# Nanobody variants against an ABM domain-containing protein

The target is an ABM domain-containing protein from Gimesia aquarii.

Target sequence: MIMSEKVIVEWAPFTLAEGISEPALLKASEALQEGFLRKQKGFLRRDLLKREGRQWVDVIHWASNEDASSAMQAVNESTSCQAYFQLMENIEAAEGDMVHFTKVRSWE

Starting nanobody, numbered sequentially along the chain: QVQLVESGGGLVQAGGSLRLSCAASGFTFSLNAMHWYRQAPGKEREWVAAIEAGDDDTHYADSVKGRFTISRDNAKNTVYLQMNSLKPEDTAVYYCNVRIPTSYYRPKEYWGQGTQVTVSA

All structures and changes in binding described here are computed predictions, not measurements.

## Variant 1: tyrosine 104 to phenylalanine, arginine 106 to lysine

Predicted affinity falls sharply from that of the starting design, and the model cannot place the variant reliably. In the binder's CDR3, Tyr104 lies against the target's Met72, Val75, Phe85 and Met98 and hydrogen-bonds to its Glu10, while Arg106 bonds to the backbone of target Pro13. Phenylalanine lacks the hydroxyl and lysine has fewer donor groups, so either edit could cost a bond.

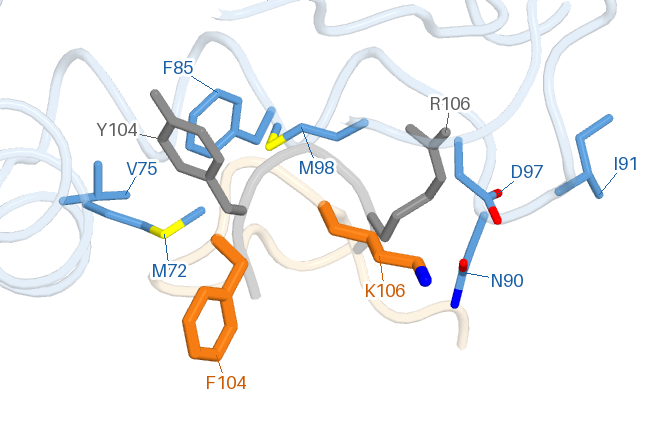
Tyrosine 104 to phenylalanine and arginine 106 to lysine, overlaid on the earlier pose near target Met72, Phe85 and Met98, with old side chains gray, new ones orange and target residues blue. Dashes in these pictures mark polar contacts in a single prediction; the description keeps to bonds found in a majority of the models.

## Variant 2: asparagine 32 to tyrosine, alanine 53 to histidine, tyrosine 105 to isoleucine

These edits are predicted to impair binding severely, leaving the pose uncertain. Binder Asn32 (CDR1) and Ala53 (CDR2) make little or no contact. Tyr105, however, nestles among the target's Ala12, Phe14, Tyr84, Phe85, Met88 and Met98 and hydrogen-bonds to its Asp58. Isoleucine has neither ring nor hydroxyl, making it the likeliest cause.

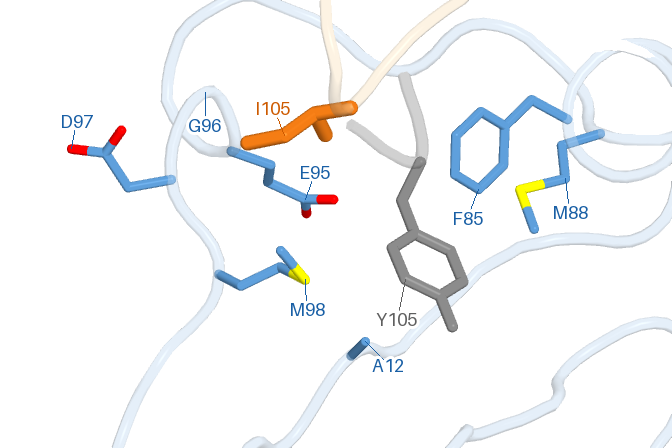
Tyrosine 105 to isoleucine, with target Ala12, Phe85, Met88 and Met98.

## Variant 3: tyrosine 104 to histidine

This edit alone brings a large fall in predicted affinity, with no dependable pose. Histidine can donate a hydrogen bond, but it is shorter and more polar than tyrosine. It probably cannot both reach the target's Glu10 and cover the hydrophobic surface around Met72 and Phe85.

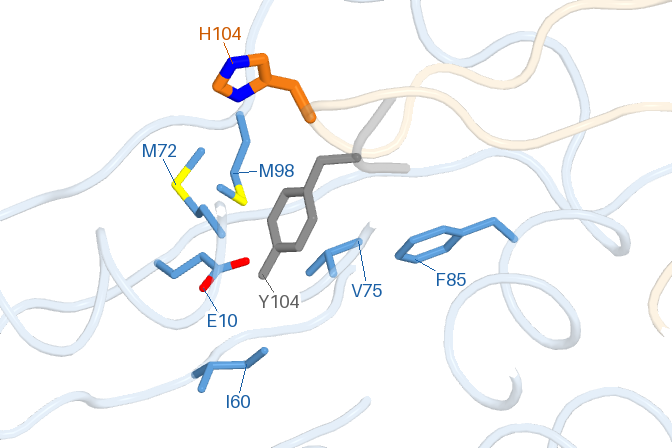
Tyrosine 104 to histidine, with target Glu10, Met72, Val75 and Phe85.

## Variant 4: tyrosine 104 to tryptophan, glutamate 109 to serine

Predicted affinity rises sharply, and this variant becomes the running best. Binder Trp104 keeps the hydrogen bond to target Glu10 and the contacts with Met72, Phe85 and Met98, while trading Val75 for the helix residues Phe36 and Ala71. The indole plausibly fills more hydrophobic space while still offering a donor.

Ser109 in CDR3, like the glutamate before it, only grazes target Asn90. Removing a negative charge near target Glu89 might also help, so the credit cannot be divided. Elsewhere, binder Arg106 gains contact with target Ile91, Arg99 leaves target Glu89, and Pro107 loses its backbone bond to target Asn90.

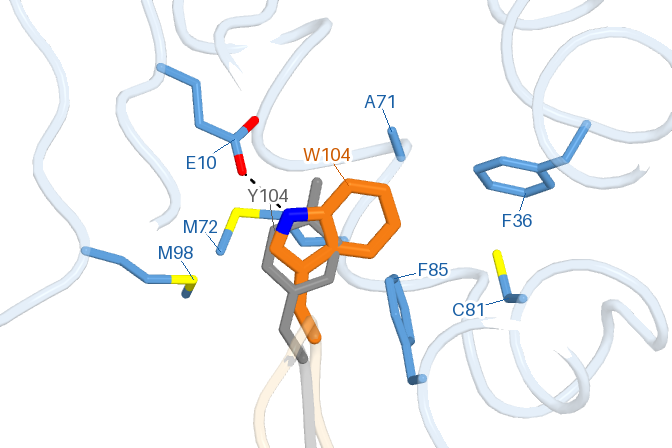
Tyrosine 104 to tryptophan, with target Glu10, Phe36, Ala71, Met72 and Phe85.

## Variant 5: alanine 33 to isoleucine, tyrosine 105 to leucine

Against the new running best, predicted affinity drops steeply and the pose is unresolved. Binder Ala33 in CDR1 bonds to target Gln86 through its backbone, which isoleucine could also do. Leucine at 105 is hydrophobic but cannot bond to target Asp58, so it is the stronger suspect.

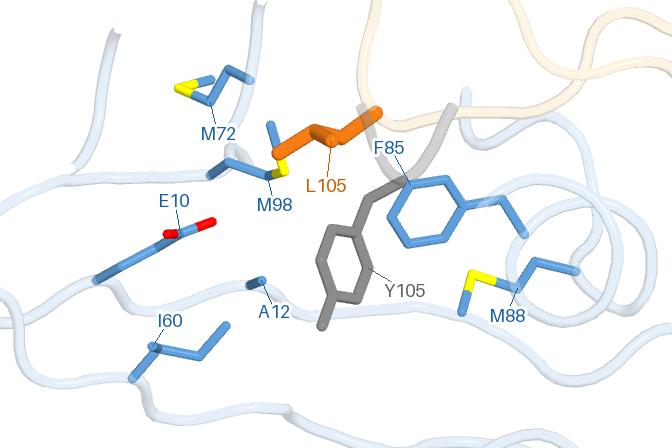
Tyrosine 105 to leucine, overlaid on the earlier pose near target Ala12, Phe85 and Met88.

## Variant 6: threonine 102 to serine

Removing this methyl group is predicted to impair binding greatly, and no trustworthy pose emerges. Binder Thr102 only brushes target Asn76, so the contacts do not explain the result. Its branched side chain may help shape CDR3.

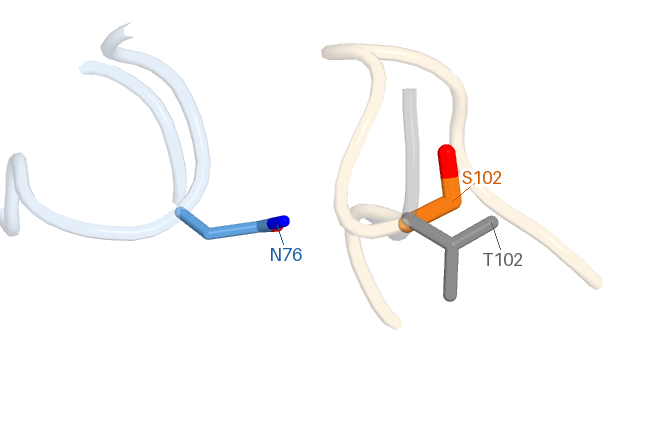
Threonine 102 to serine, overlaid on the earlier pose beside target Asn76.

## Variant 7: asparagine 32 to isoleucine, arginine 99 to asparagine, tyrosine 105 to arginine

Predicted affinity falls a long way, and the placement is uncertain. Binder Asn32 is marginal, and Arg99 in CDR3 rests against target Ala17. Arginine at 105 could in principle pair with target Asp58, but it would replace an aromatic ring with a flexible, charged chain in mostly hydrophobic surroundings.

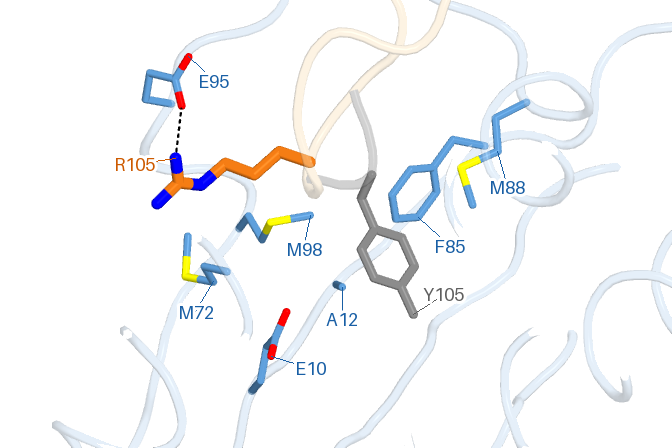
Tyrosine 105 to arginine, with target Glu10, Ala12, Phe85 and Met88.

## Variant 8: asparagine 32 to aspartate, arginine 99 to tyrosine

The pair is predicted to impair binding severely, with no settled pose. Neither binder residue has extensive contacts: Asn32 skims target Gln86 and Arg99 meets target Ala17. Both edits make the binder more negative, which may be unfavorable near the target's Glu18 and Glu89.

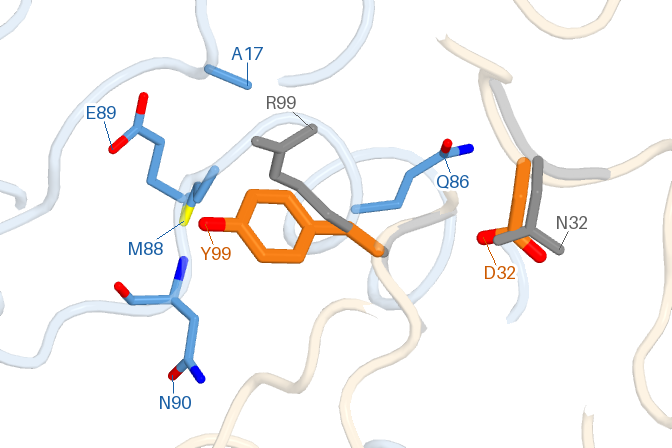
Arginine 99 to tyrosine and asparagine 32 to aspartate, overlaid on the earlier pose near target Ala17, Gln86 and Glu89.

## Variant 9: histidine 35 to phenylalanine, tyrosine 105 to arginine, arginine 106 to lysine

A large fall in predicted affinity follows, without a reliable pose. In the running best, binder His35 in CDR1 touches target Ile20, and Arg106 meets the target's Pro13, Ile91 and Met98. Those contacts may suffer, although losing the Tyr105 ring probably matters more.

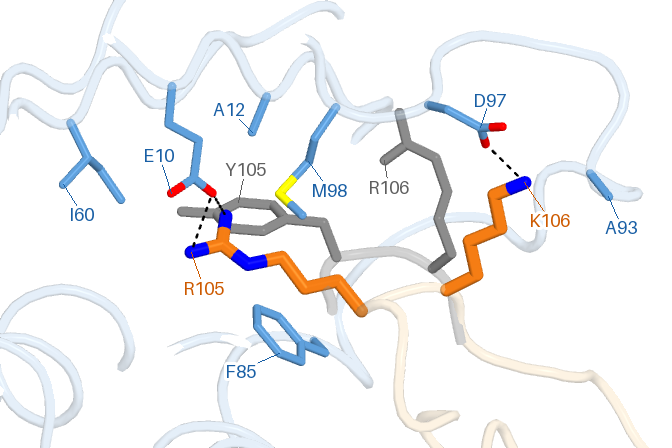
Tyrosine 105 to arginine and arginine 106 to lysine, with target Ala12, Phe85, Asp97 and Met98.

## Variant 10: leucine 31 to tyrosine, tryptophan 104 to asparagine, tyrosine 105 to methionine

Predicted affinity falls heavily, and the model finds no convincing arrangement. Binder Leu31 in CDR1 bonds to target Gln86 through its backbone, so its side chain may matter less. The other edits remove both CDR3 rings that meet the target's Phe85 and Met98: asparagine is small and polar, and methionine lacks a donor for target Asp58.

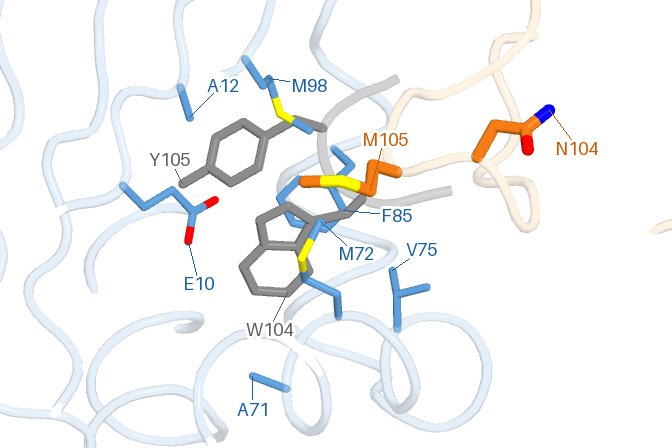
Tyrosine 105 to methionine and tryptophan 104 to asparagine, overlaid on the earlier pose near target Glu10, Met72 and Phe85.

## Variant 11: alanine 50 to serine, tryptophan 104 to methionine

This combination is predicted to impair binding greatly and leaves the pose in doubt. Serine adds polarity where binder Ala50 in CDR2 meets target Gly19. Methionine at 104 offers neither a broad ring nor a donor for target Glu10, which suggests that hydrophobicity alone is insufficient there.

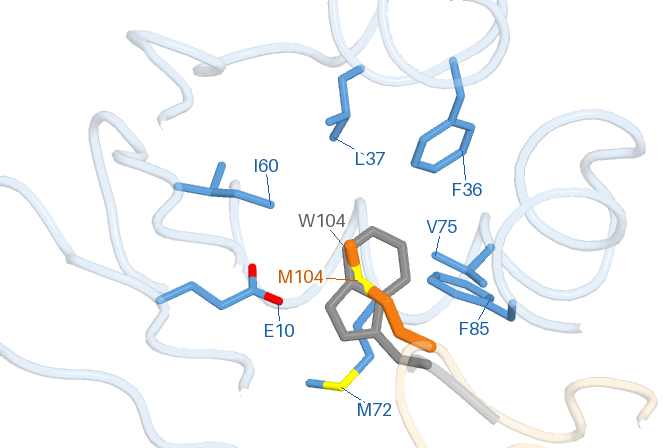
Tryptophan 104 to methionine, with target Glu10, Phe36, Met72 and Phe85.

## Variant 12: tyrosine 105 to phenylalanine, proline 107 to aspartate

Predicted affinity is far lower, with no secure pose. Phenylalanine keeps the binder's ring but gives up the hydroxyl that bonds to target Asp58. Aspartate puts a charge where Pro107 leans against target Met88, close to Glu89. Either edit could account for the loss.

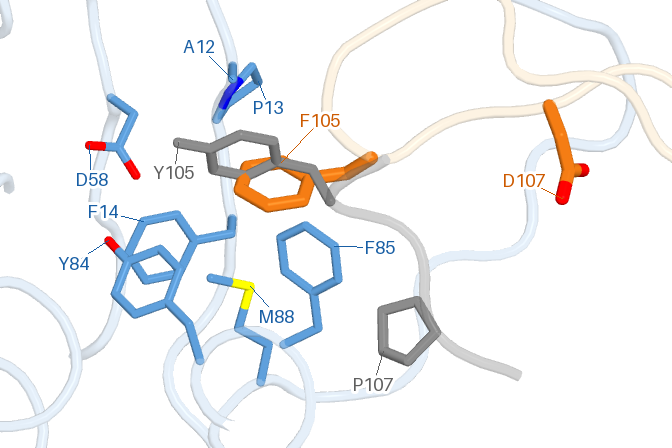
Tyrosine 105 to phenylalanine and proline 107 to aspartate, with target Phe14, Asp58, Tyr84 and Met88.

## Variant 13: histidine 59 to tyrosine, tyrosine 105 to arginine

Here predicted affinity falls sharply and the complex is poorly defined. Binder His59 in CDR2 touches target Gly19, where tyrosine would add bulk. Arginine at 105 has now accompanied large losses with different partner edits, pointing to it as the probable common cause.

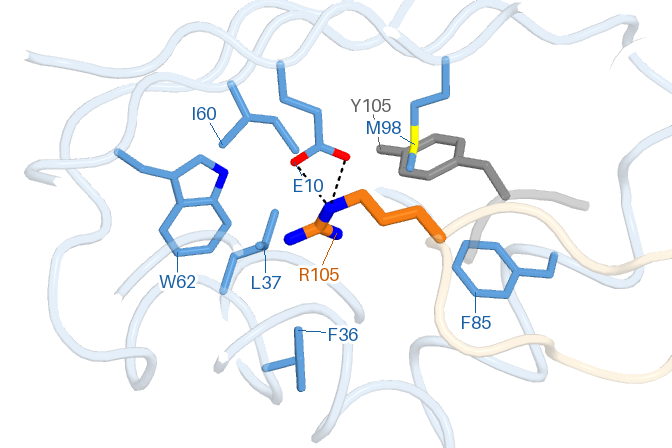
Tyrosine 105 to arginine, with target Glu10, Phe36, Ile60 and Phe85.

## Variant 14: alanine 33 to isoleucine, arginine 99 to lysine, serine 103 to glycine

Together these edits are predicted to improve binding, and they carry forward into the running best. Binder Ile33 retains the backbone bond to target Gln86 and adds side-chain contacts with Ile20, Gln86 and Leu87. Lys99 keeps the positive charge and the contact with target Ala17. Gly103, like serine, lies only loosely against the target's Val75 and Phe85.

Binder His35 loses its contact with target Ile20, and Arg106 its bond to target Pro13. The added hydrophobic packing at 33 is the most visible explanation for the gain, though it is not isolated. Its presence here also supports blaming Leu105 in variant 5.

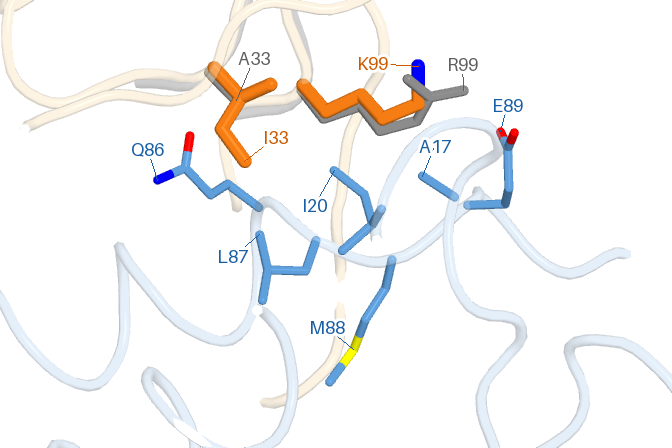
Arginine 99 to lysine and alanine 33 to isoleucine, with target Ala17, Ile20, Gln86 and Leu87.

## Variant 15: tyrosine 105 to arginine, proline 107 to phenylalanine

Predicted affinity drops far below that of the running best, and the pose is unreliable. The binder again gives up the tyrosine that meets the target's Phe14 and Asp58. Phenylalanine might crowd target Met88, but Arg105 obscures its effect.

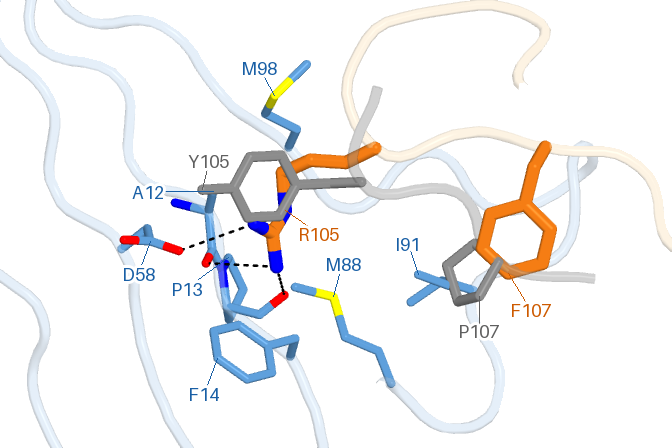
Tyrosine 105 to arginine and proline 107 to phenylalanine, with target Phe14, Asp58 and Met88.

## Variant 16: proline 107 to valine

Predicted affinity rises, and valine joins the running best. Binder Pro107 touches target Met88, whereas Val107 reaches both Met88 and Glu89. A compact, branched hydrophobic side chain seems to fit this target loop more closely, and lifting proline's backbone restriction may help CDR3 settle.

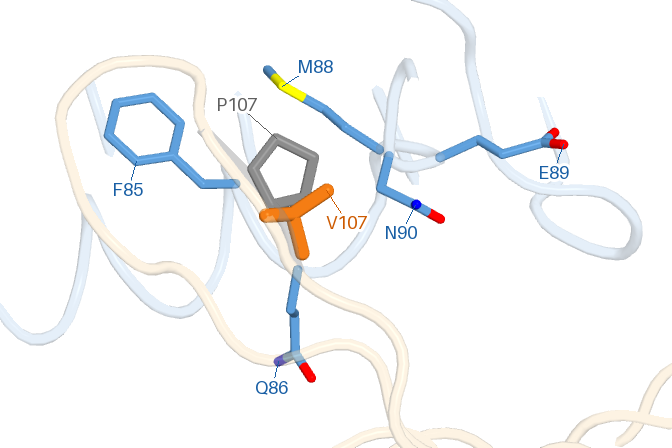
Proline 107 to valine, with target Met88, Glu89 and Asn90.

## Variant 17: asparagine 32 to leucine, proline 101 to arginine, glycine 103 to glutamate

These edits are predicted to impair binding severely, with no clear pose. Binder Pro101 sits against the target helix at Gln82, Phe85 and Gln86, and Gly103 skirts the target's Val75, Asn76 and Phe85. Long, charged replacements could crowd that surface or reshape CDR3. The effect of Leu32, at the edge of the interface, cannot be separated.

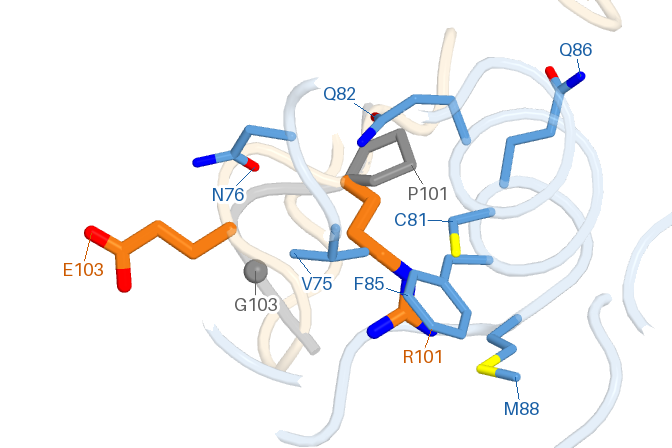
Proline 101 to arginine and glycine 103 to glutamate, overlaid on the earlier pose near target Val75, Gln82 and Phe85.

## Variant 18: leucine 31 to isoleucine, isoleucine 33 to methionine, arginine 106 to lysine

Predicted affinity is essentially unchanged, so the running best stays. Binder positions 31 and 33 keep their backbone bonds to target Gln86. Met33 still meets the target's Ile20 and Leu87 but gives up packing against Gln86, and binder His59 leaves target Gly19. Neither arginine nor lysine at 106 makes a lasting contact in this design, which may explain why that swap is tolerated.

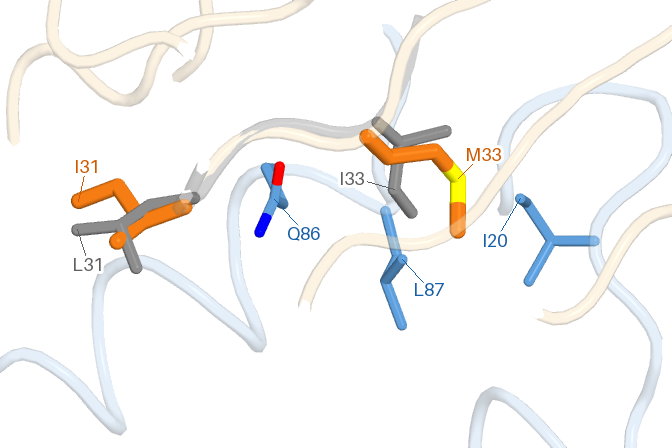
Isoleucine 33 to methionine and leucine 31 to isoleucine, with target Ile20, Gln86 and Leu87.

## The final design

Variant 16 is the best overall, with a confidently modelled interface and much higher predicted affinity than the start. It carries Ile33, Lys99, Gly103, Trp104, Val107 and Ser109.

Final sequence: QVQLVESGGGLVQAGGSLRLSCAASGFTFSLNIMHWYRQAPGKEREWVAAIEAGDDDTHYADSVKGRFTISRDNAKNTVYLQMNSLKPEDTAVYYCNVKIPTGWYRVKSYWGQGTQVTVSA

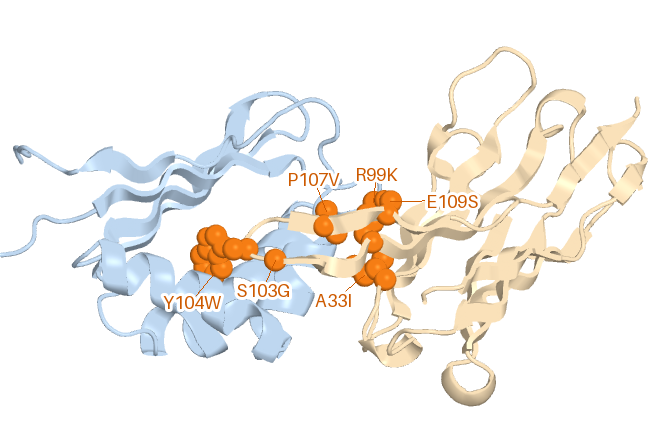
The final complex, with the target pale blue, the binder pale orange and side chains that differ from the start as orange spheres.

## What this target wants from a binder

The predictions favor large aromatic side chains with hydrogen-bond donors at binder positions 104 and 105. Trp104 covers the target's Phe36, Met72, Val75 and Phe85 while bonding to Glu10. Tyr105 lies among the target's Phe14, Tyr84, Phe85 and Met88 while bonding to Asp58. Every variant replacing Tyr105 fares far worse, although each carries other edits too.

Around this pair, the models favor valine at 107 against target Met88, isoleucine or methionine at 33 against target Ile20 and Leu87, and a positive side chain at 99. Supporting contacts come from the binder's backbone at 31 and 33 with target Gln86, framework Trp47 with target Glu18 and Gly19, Asp55 in a salt bridge with target Lys27, and Ser109 in a hydrogen bond with target Asn90.

The predictions argue against smaller or donor-free side chains at 104 and 105, arginine at 105, and serine in place of Thr102. Less certainly, they discourage charges at 101, 103 and 107.